The target was a DUF4404 domain-containing protein from Chlorobiaceae, possibly just one domain of it: MEKQKLQELLEELHKELEQTSAVDESTTERLEALKADIGRFVKNEASLEECDEGFQENLRDAVSDFEVQHPKLSMAIQYVLDNLARMGF

The starting binder was a nanobody of 118 residues: EVQLVESGGGLVQPGGSLRLSCAASDYTSSIYAMGWYRQAPGKGREFVAAITVSGFTLYADSVKGRFTISRDNSKNTVYLQMNSLRAEDTAVYYCAAQLDTSPFSEYWGQGTQVTVSS

Backbone model:
Amino acid sequence: MEKQKLQELLEELHKELEQTSAVDESTTERLEALKADIGRFVKNEASLEECDEGFQENLRDAVSDFEVQHPKLSMAIQYVLDNLARMGF
Amino acid sequence: EVQLVESGGGLVQPGGSLRLSCAASDYTSSIYAMGWYRQAPGKGREFVAAITVSGFTLYADSVKGRFTISRDNSKNTVYLQMNSLRAEDTAVYYCAAQLDTSPFSEYWGQGTQVTVSS
């Protein structure tokens, strides 16, 4: 049950990333990198065990990276982080 | 369905302070996060600040150091303390809430006007 909820959250975040556009090249590259990283779980190319501390740190960095231009995205990423913590990751 | 009621807006001189409040009338759902957006006439809606149930806060650069968001968890109420107000802070301020039952959906209040003018 917890693993299925995590999968659903990652799918929703991926969908939000696909709907997000940026005004500069640097932010666009960071959006695409995060989208690709999350996409591995959506495409079942990665196991949920790969949501380790390294992955979580990438998400924390993304919260900071997008806070100015995409605060709604930053809040969605923080929501995922909080749910990972509730699941014991 | 959550209803959000903002209060505390008004007319204030530059350099003054206001405190906005937003109360949520949802007695059956957990609120994950609450925050504030604002919209000046003829402009798009702009993020101001947000706070999560765990205490994580996020501020727009334009208000950092002047505005403080806080939450009273016992009343599902969020506050925005606005200090050192400037003319460019003039806007309708909207409260927003995200429920813990839906990861990416938000509820919005009807807004309260803040006018900074001498």

The site was almost entirely helical. It ran from the target's Lys5, Leu9 and Glu12 across to Val63 and Glu67, taking in the stretch from Pro71 to Asp82. Numbering here is sequential along each chain and follows no antibody scheme. Every structure and outcome was computed, so the effects on binding are plausible estimates rather than measurements.

## Trial 1

We begin with S54T, in CDR2, where the serine only grazed target Asp82. The mutation was predicted to improve binding, and this became the working design. Threonine also just grazed Asp82, while binder Tyr32 and Asp100 gained hydrogen bonds to the target. Perhaps the extra methyl group steadied the loop.

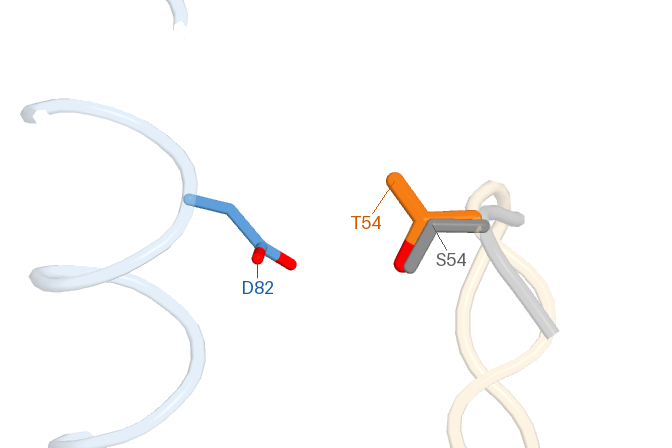
S54T beside target Asp82, with the old side chain gray, the new one orange and target residues blue. Throughout, dashed lines are the polar contacts of just the one model drawn; a bond that most other predictions lack is treated as absent in the text.

## Trial 2

F56V replaced a CDR2 ring lying against the target's Val63, Met75 and Gln78. By the score, it was far inferior to the working design. Valine kept only Gln78, and was probably too short to cover the two hydrophobic residues.

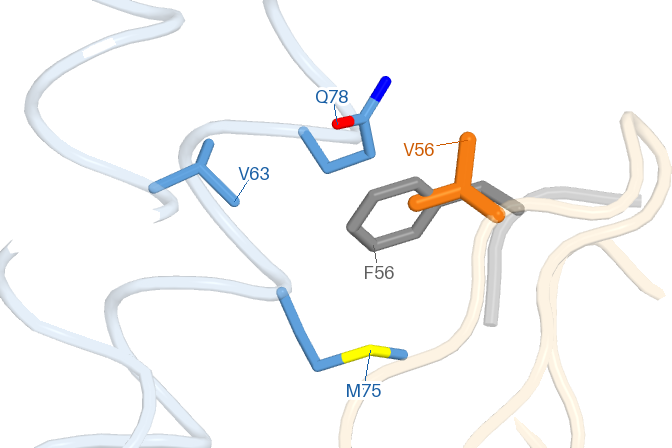
F56V with target Val63, Met75 and Gln78.

## Trial 3

Next came Y32S+F104Y. In CDR1, Tyr32 rested on target Tyr79 and hydrogen-bonded to Asp82 and the Gln78 backbone. In CDR3, Phe104 touched the target's Glu12, Leu13, Glu16 and Ala76. The pair was predicted to impair binding severely. No reliable pose emerged, so we cannot tell whether the lost ring or the added hydroxyl mattered more.

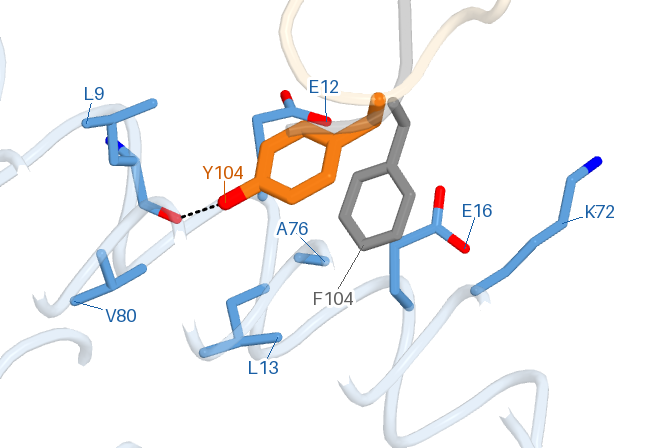
F104Y with target Leu9, Glu12, Leu13, Glu16, Lys72, Ala76 and Val80.

## Trial 4

L58I+D100S changed a CDR2 leucine touching target Glu67, Pro71 and Met75, and a CDR3 aspartate bonded to target Tyr79 and Arg86. This variant was inferior by the score. Isoleucine kept the leucine's partners and serine stayed against Tyr79, but the salt bridge to Arg86 was gone. That loss is a plausible cause, though neither mutation was isolated.

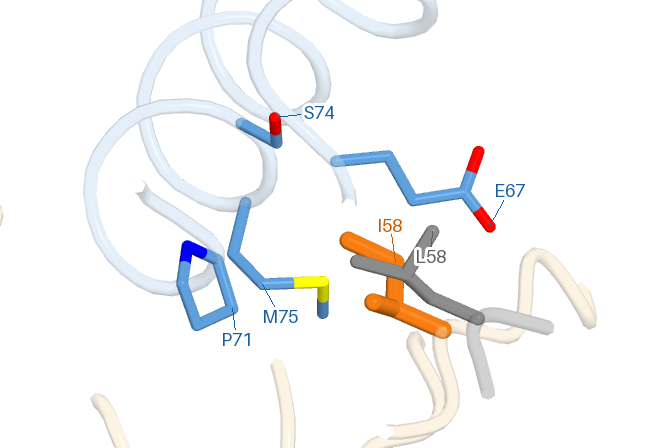
L58I with target Glu67, Pro71, Ser74 and Met75.

## Trial 5

L58F put a ring in place of that same leucine, on target Glu67, Pro71 and Met75. The prediction was that it impaired binding. Phenylalanine lay across Val63, Ser74, Met75 and Gln78 instead, and binder Tyr32 lost its hydrogen bond to the Gln78 backbone. In this setting, the broader coverage may not have repaid the contacts given up.

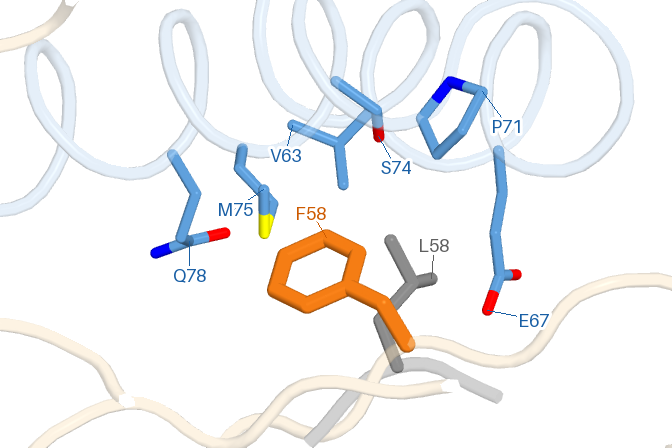
L58F with target Val63, Glu67, Pro71, Ser74, Met75 and Gln78.

## Trial 6

Q98F altered a CDR3 glutamine that hardly reached target Tyr79. It was superior by the score and was carried forward. The ring settled against target Lys72 and Met75, while binder Tyr32 traded its hydrogen bonds for packing on Met75 and Ala76. A flat, nonpolar side chain probably suited the methionine and the lysine's hydrocarbon stem.

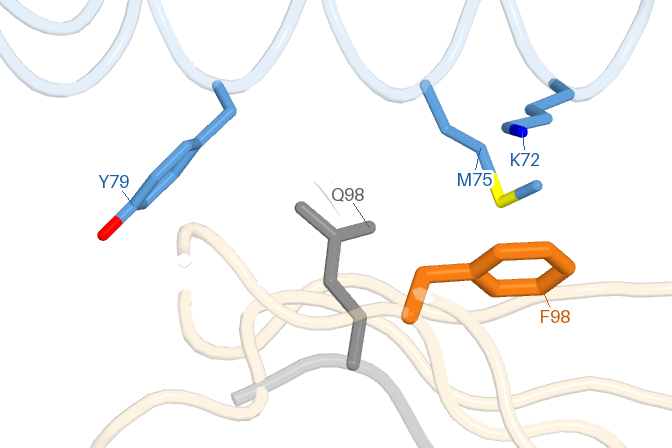
Q98F with target Lys72, Met75 and Tyr79.

## Trial 7

P103R replaced a CDR3 proline that now only brushed target Glu12. It was predicted to impair binding. Arginine leaned on Glu12 without forming a salt bridge, binder Ser102 lost its hydrogen bond there, and Phe98 came off target Lys72. The long, charged side chain may have disturbed its neighbors.

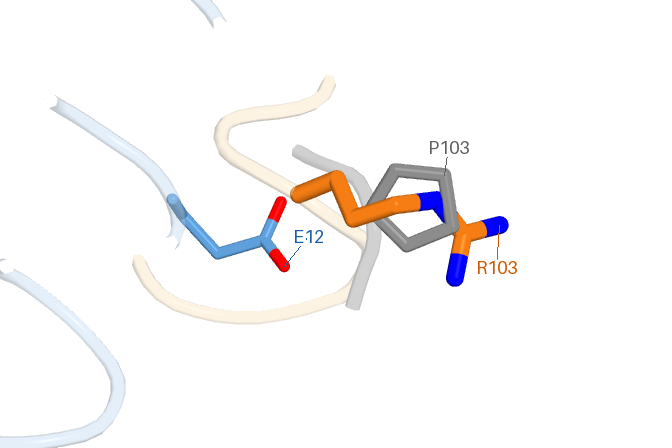
P103R beside target Glu12.

## Trial 8

In F56L+D100W, the phenylalanine had covered target Val63 and Gln78, while the aspartate had a salt bridge to target Lys5 and a hydrogen bond to Tyr79. The score rated the pair inferior. Leucine moved to Asp82, and tryptophan spread over Leu9, Glu12, Ala76 and Tyr79. The new packing apparently did not make up for the lost polar bonds and Val63 contact.

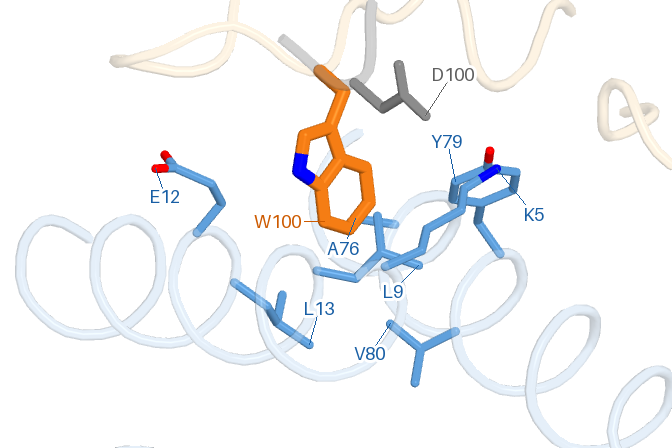
D100W with target Lys5, Leu9, Glu12, Leu13, Ala76, Tyr79 and Val80.

## Trial 9

D100Y changed only that aspartate, the partner of target Lys5 and Tyr79. Binding was predicted to be impaired. Tyrosine sat against Leu9 and Tyr79 but made neither polar bond. Like serine and tryptophan, it lacked a negative charge, which suggests that the charge mattered more than bulk here.

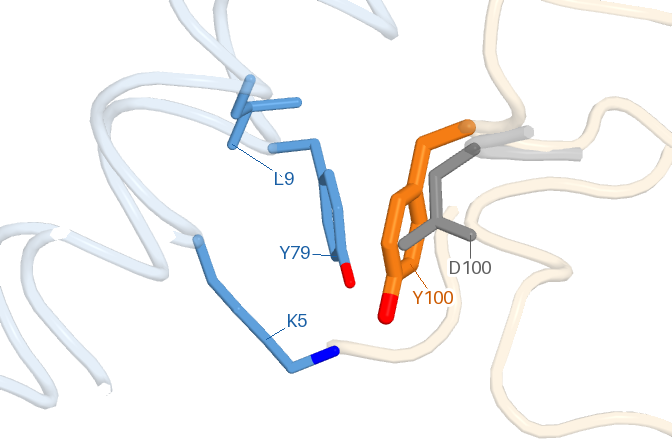
D100Y with target Lys5, Leu9 and Tyr79.

## Trial 10

S102N+P103I changed two CDR3 neighbors near target Glu12, which the serine hydrogen-bonded and the proline grazed. The result was about level by the score, and the working design stayed. Asparagine lost the bond, but isoleucine made one to Glu12 through its backbone and touched Leu9. Gains and losses seem to have cancelled.

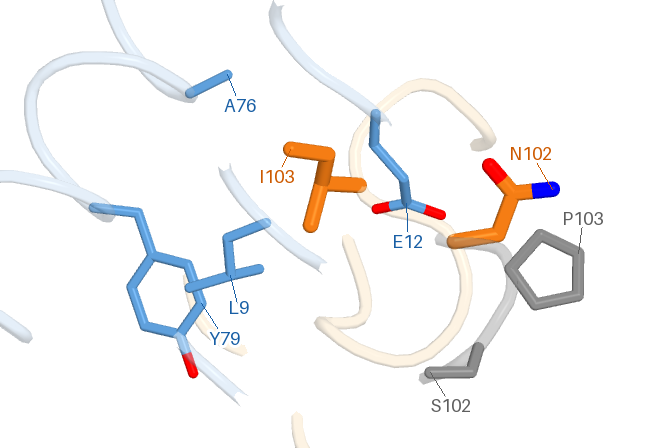
S102N+P103I with target Leu9, Glu12, Ala76 and Tyr79, the old binder superimposed on the new pose.

## Trial 11

T101I replaced a CDR3 threonine in faint contact with target Glu12. This was inferior by the score. Isoleucine found no stable partner, binder Ser102 lost its bond to Glu12, and Phe104 slid from target Leu9 to Leu13 and Leu73. The threonine may have helped shape the loop.

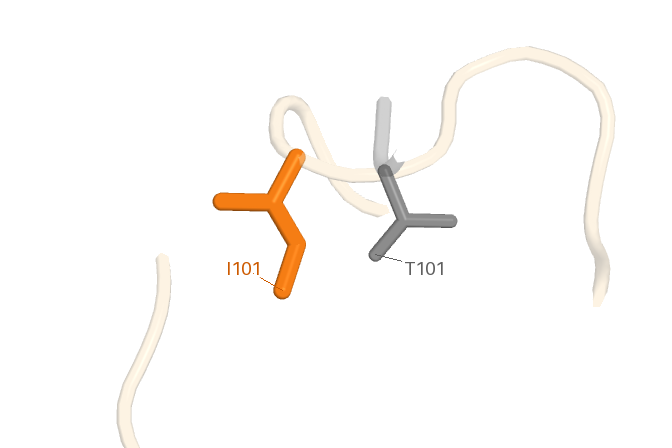
T101I, with no target residue near enough to be drawn.

## Trial 12

T52Y+F56W enlarged two CDR2 residues: a threonine skimming target Gln78 and Asp82, and the phenylalanine on Val63 and Gln78. Together they were predicted to impair binding. Tyrosine reached Met75, Gln78 and Tyr79, while tryptophan left Val63 for Asp82, and binder Thr54 stopped packing there. Two large rings may have crowded the loop.

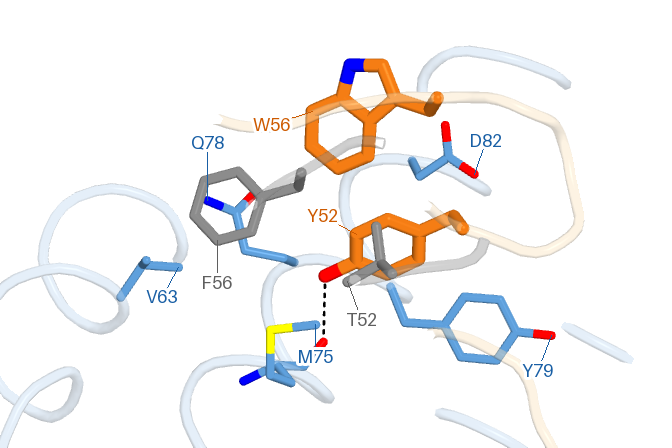
T52Y+F56W with target Val63, Met75, Gln78, Tyr79 and Asp82.

## Trial 13

For Y32R+L58F, the tyrosine had touched target Met75, Ala76 and Tyr79, and the leucine Glu67 and Pro71. The combination was predicted to improve binding and became the working design. Arginine kept only Tyr79, while phenylalanine spanned Val63, Glu67, Ser74, Met75 and Gln78. Remember that L58F alone had fared worse in trial 5. This time the ring kept Glu67, and it had Arg32 and Phe98 for company, so its value probably depended on context.

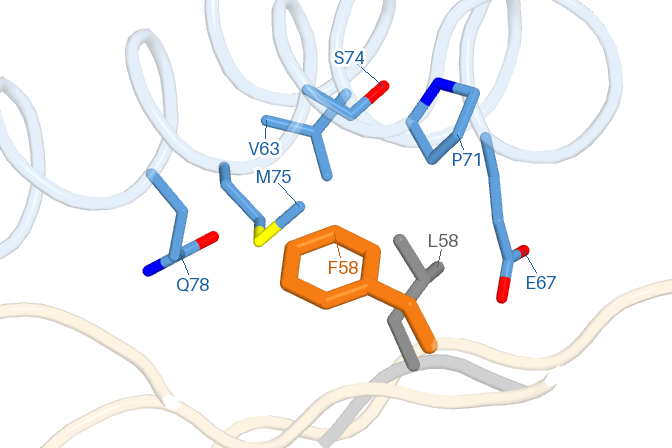
L58F with target Val63, Glu67, Pro71, Ser74, Met75 and Gln78.

## Trial 14

F56L+F58W replaced both CDR2 phenylalanines, which shared target Val63 and Gln78, with Phe58 also covering Glu67, Ser74 and Met75. The score placed it far below the working design. Tryptophan added a hydrogen bond to Ser74, but neither new residue reached Val63, and binder Thr54 left Asp82. Uncovering Val63 may have been costly.

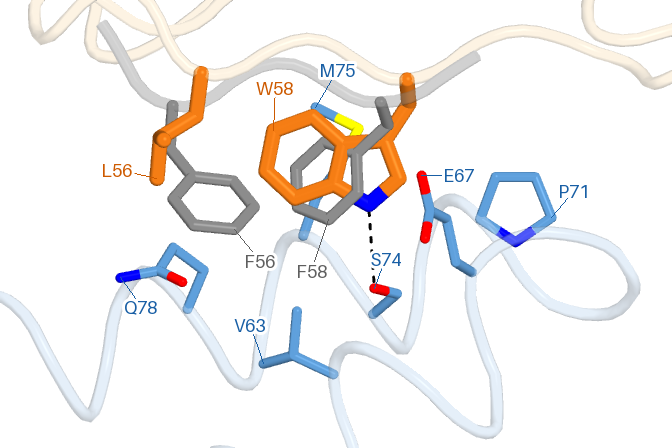
F56L+F58W with target Val63, Glu67, Pro71, Ser74, Met75 and Gln78.

## Trial 15

F98Q restored the original glutamine in place of the ring on target Lys72 and Met75. It was predicted to impair binding sharply. Glutamine scarcely met Lys72 and missed Met75, which supports the idea that this position needed nonpolar packing.

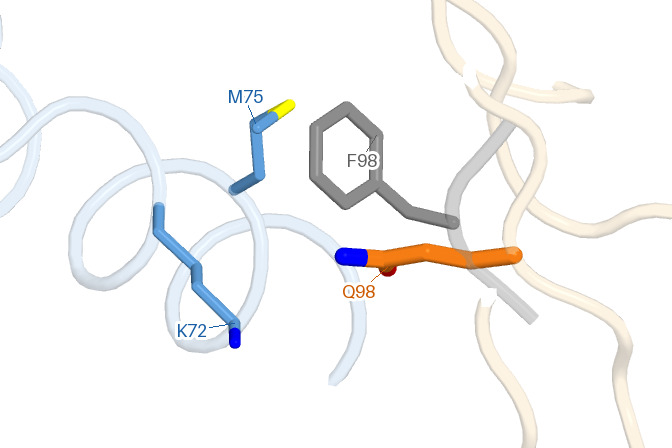
F98Q with target Lys72 and Met75.

## Trial 16

F98Y+E106Q added a hydroxyl to that ring on target Lys72 and Met75, and neutralized a CDR3 glutamate salt-bridged to Lys72. The pair was far inferior by the score. Tyrosine kept only Met75, and glutamine merely brushed Lys72. Losing both holds on the lysine was a likely cause, though their shares are unknown.

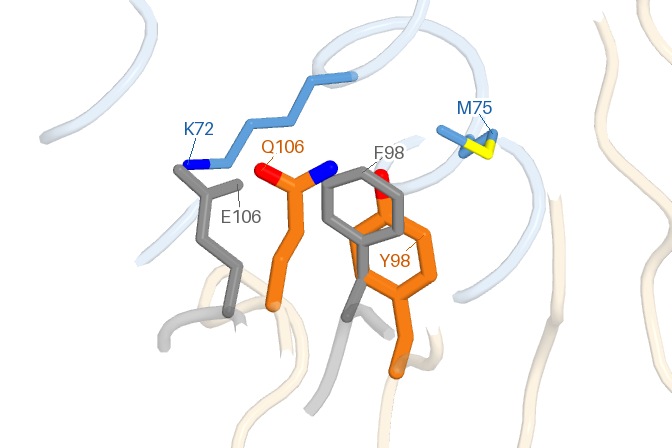
F98Y+E106Q with target Lys72 and Met75.

## Trial 17

F56L now came alone, replacing the ring on target Val63 and Gln78. The predicted result was heavily impaired binding. Leucine held only Gln78, and binder Lys64 lost its salt bridge to target Glu67. Every replacement at position 56 had missed Val63, so phenylalanine's shape seemed important. This mutation could also account for much of the loss in trial 14.

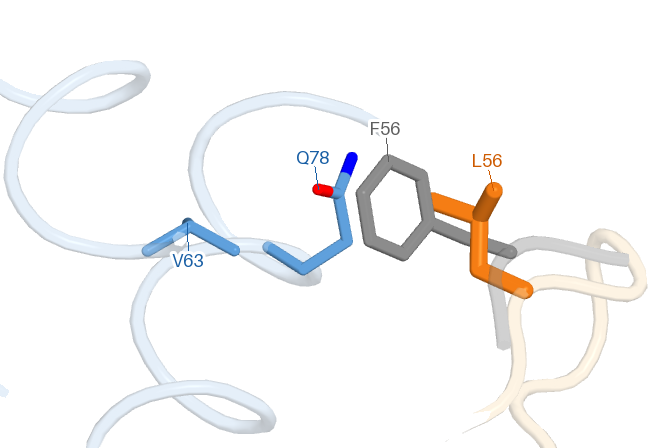
F56L with target Val63 and Gln78.

## Trial 18

R32T+E106D shortened the arginine on target Tyr79 and the glutamate paired with target Lys72. By the score, this was much inferior. Both contacts survived, so they do not explain the drop. Elsewhere, binder Asp100 and Phe104 lost hydrogen bonds, hinting that CDR3 had shifted.

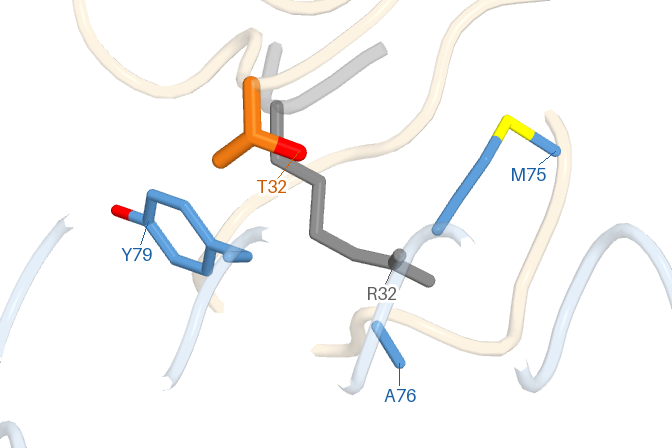
R32T with target Met75, Ala76 and Tyr79.

## Trial 19

F98M+T101N exchanged the ring on target Lys72 and Met75, along with the threonine at the edge of Glu12. The two were predicted to impair binding greatly. Methionine kept both partners, asparagine had no lasting contact, and binder Phe104 lost target Leu9 and its backbone bond to Glu12. Either the more flexible methionine or an altered loop could have been responsible.

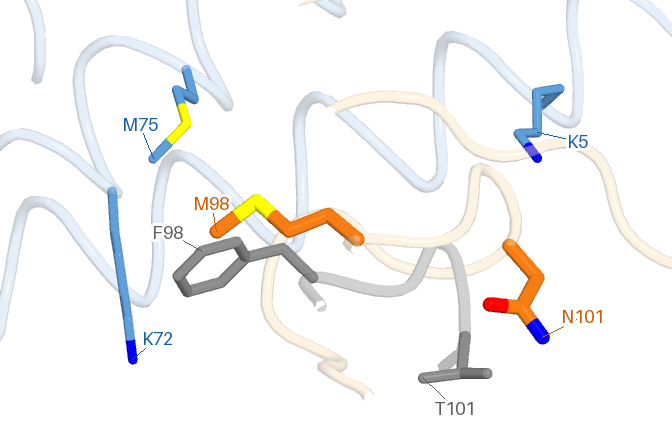
F98M+T101N with target Lys5, Lys72 and Met75.

## What the predictions favored

The best design came from trial 13 and carried Y32R+S54T+L58F+Q98F. It was far superior to the start by the score, with a confidently predicted interface.

Its sequence was: EVQLVESGGGLVQPGGSLRLSCAASDYTSSIRAMGWYRQAPGKGREFVAAITVTGFTFYADSVKGRFTISRDNSKNTVYLQMNSLRAEDTAVYYCAAFLDTSPFSEYWGQGTQVTVSS

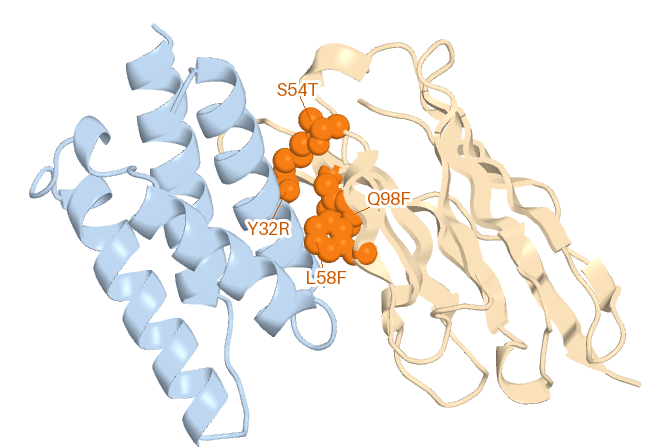
The whole final complex, with the target pale blue, the binder pale orange and the changed side chains as orange spheres.

So what did this target want? The predictions favored nonpolar cover around its Met75 and Val63, supplied by binder Phe56, Phe58 and Phe98, although Phe58 succeeded only alongside Arg32 and Phe98. Around that core, they favored matching charges: binder Asp100 with target Lys5, Glu106 with Lys72, and Lys64 with Glu67. Binder Arg32 lay on target Tyr79, Thr54 hydrogen-bonded to Asp82, and Phe104 covered Leu9 and Glu12.

The predictions argued against replacing Phe56 or Phe98, trading Asp100's charge for bulk, or changing Thr101, even though it hardly touched the target. Small polar residues at position 32 and changes to Glu106 also fared badly, but were tested only in pairs. Throughout, a larger side chain with more contacts was no guarantee of better predicted binding.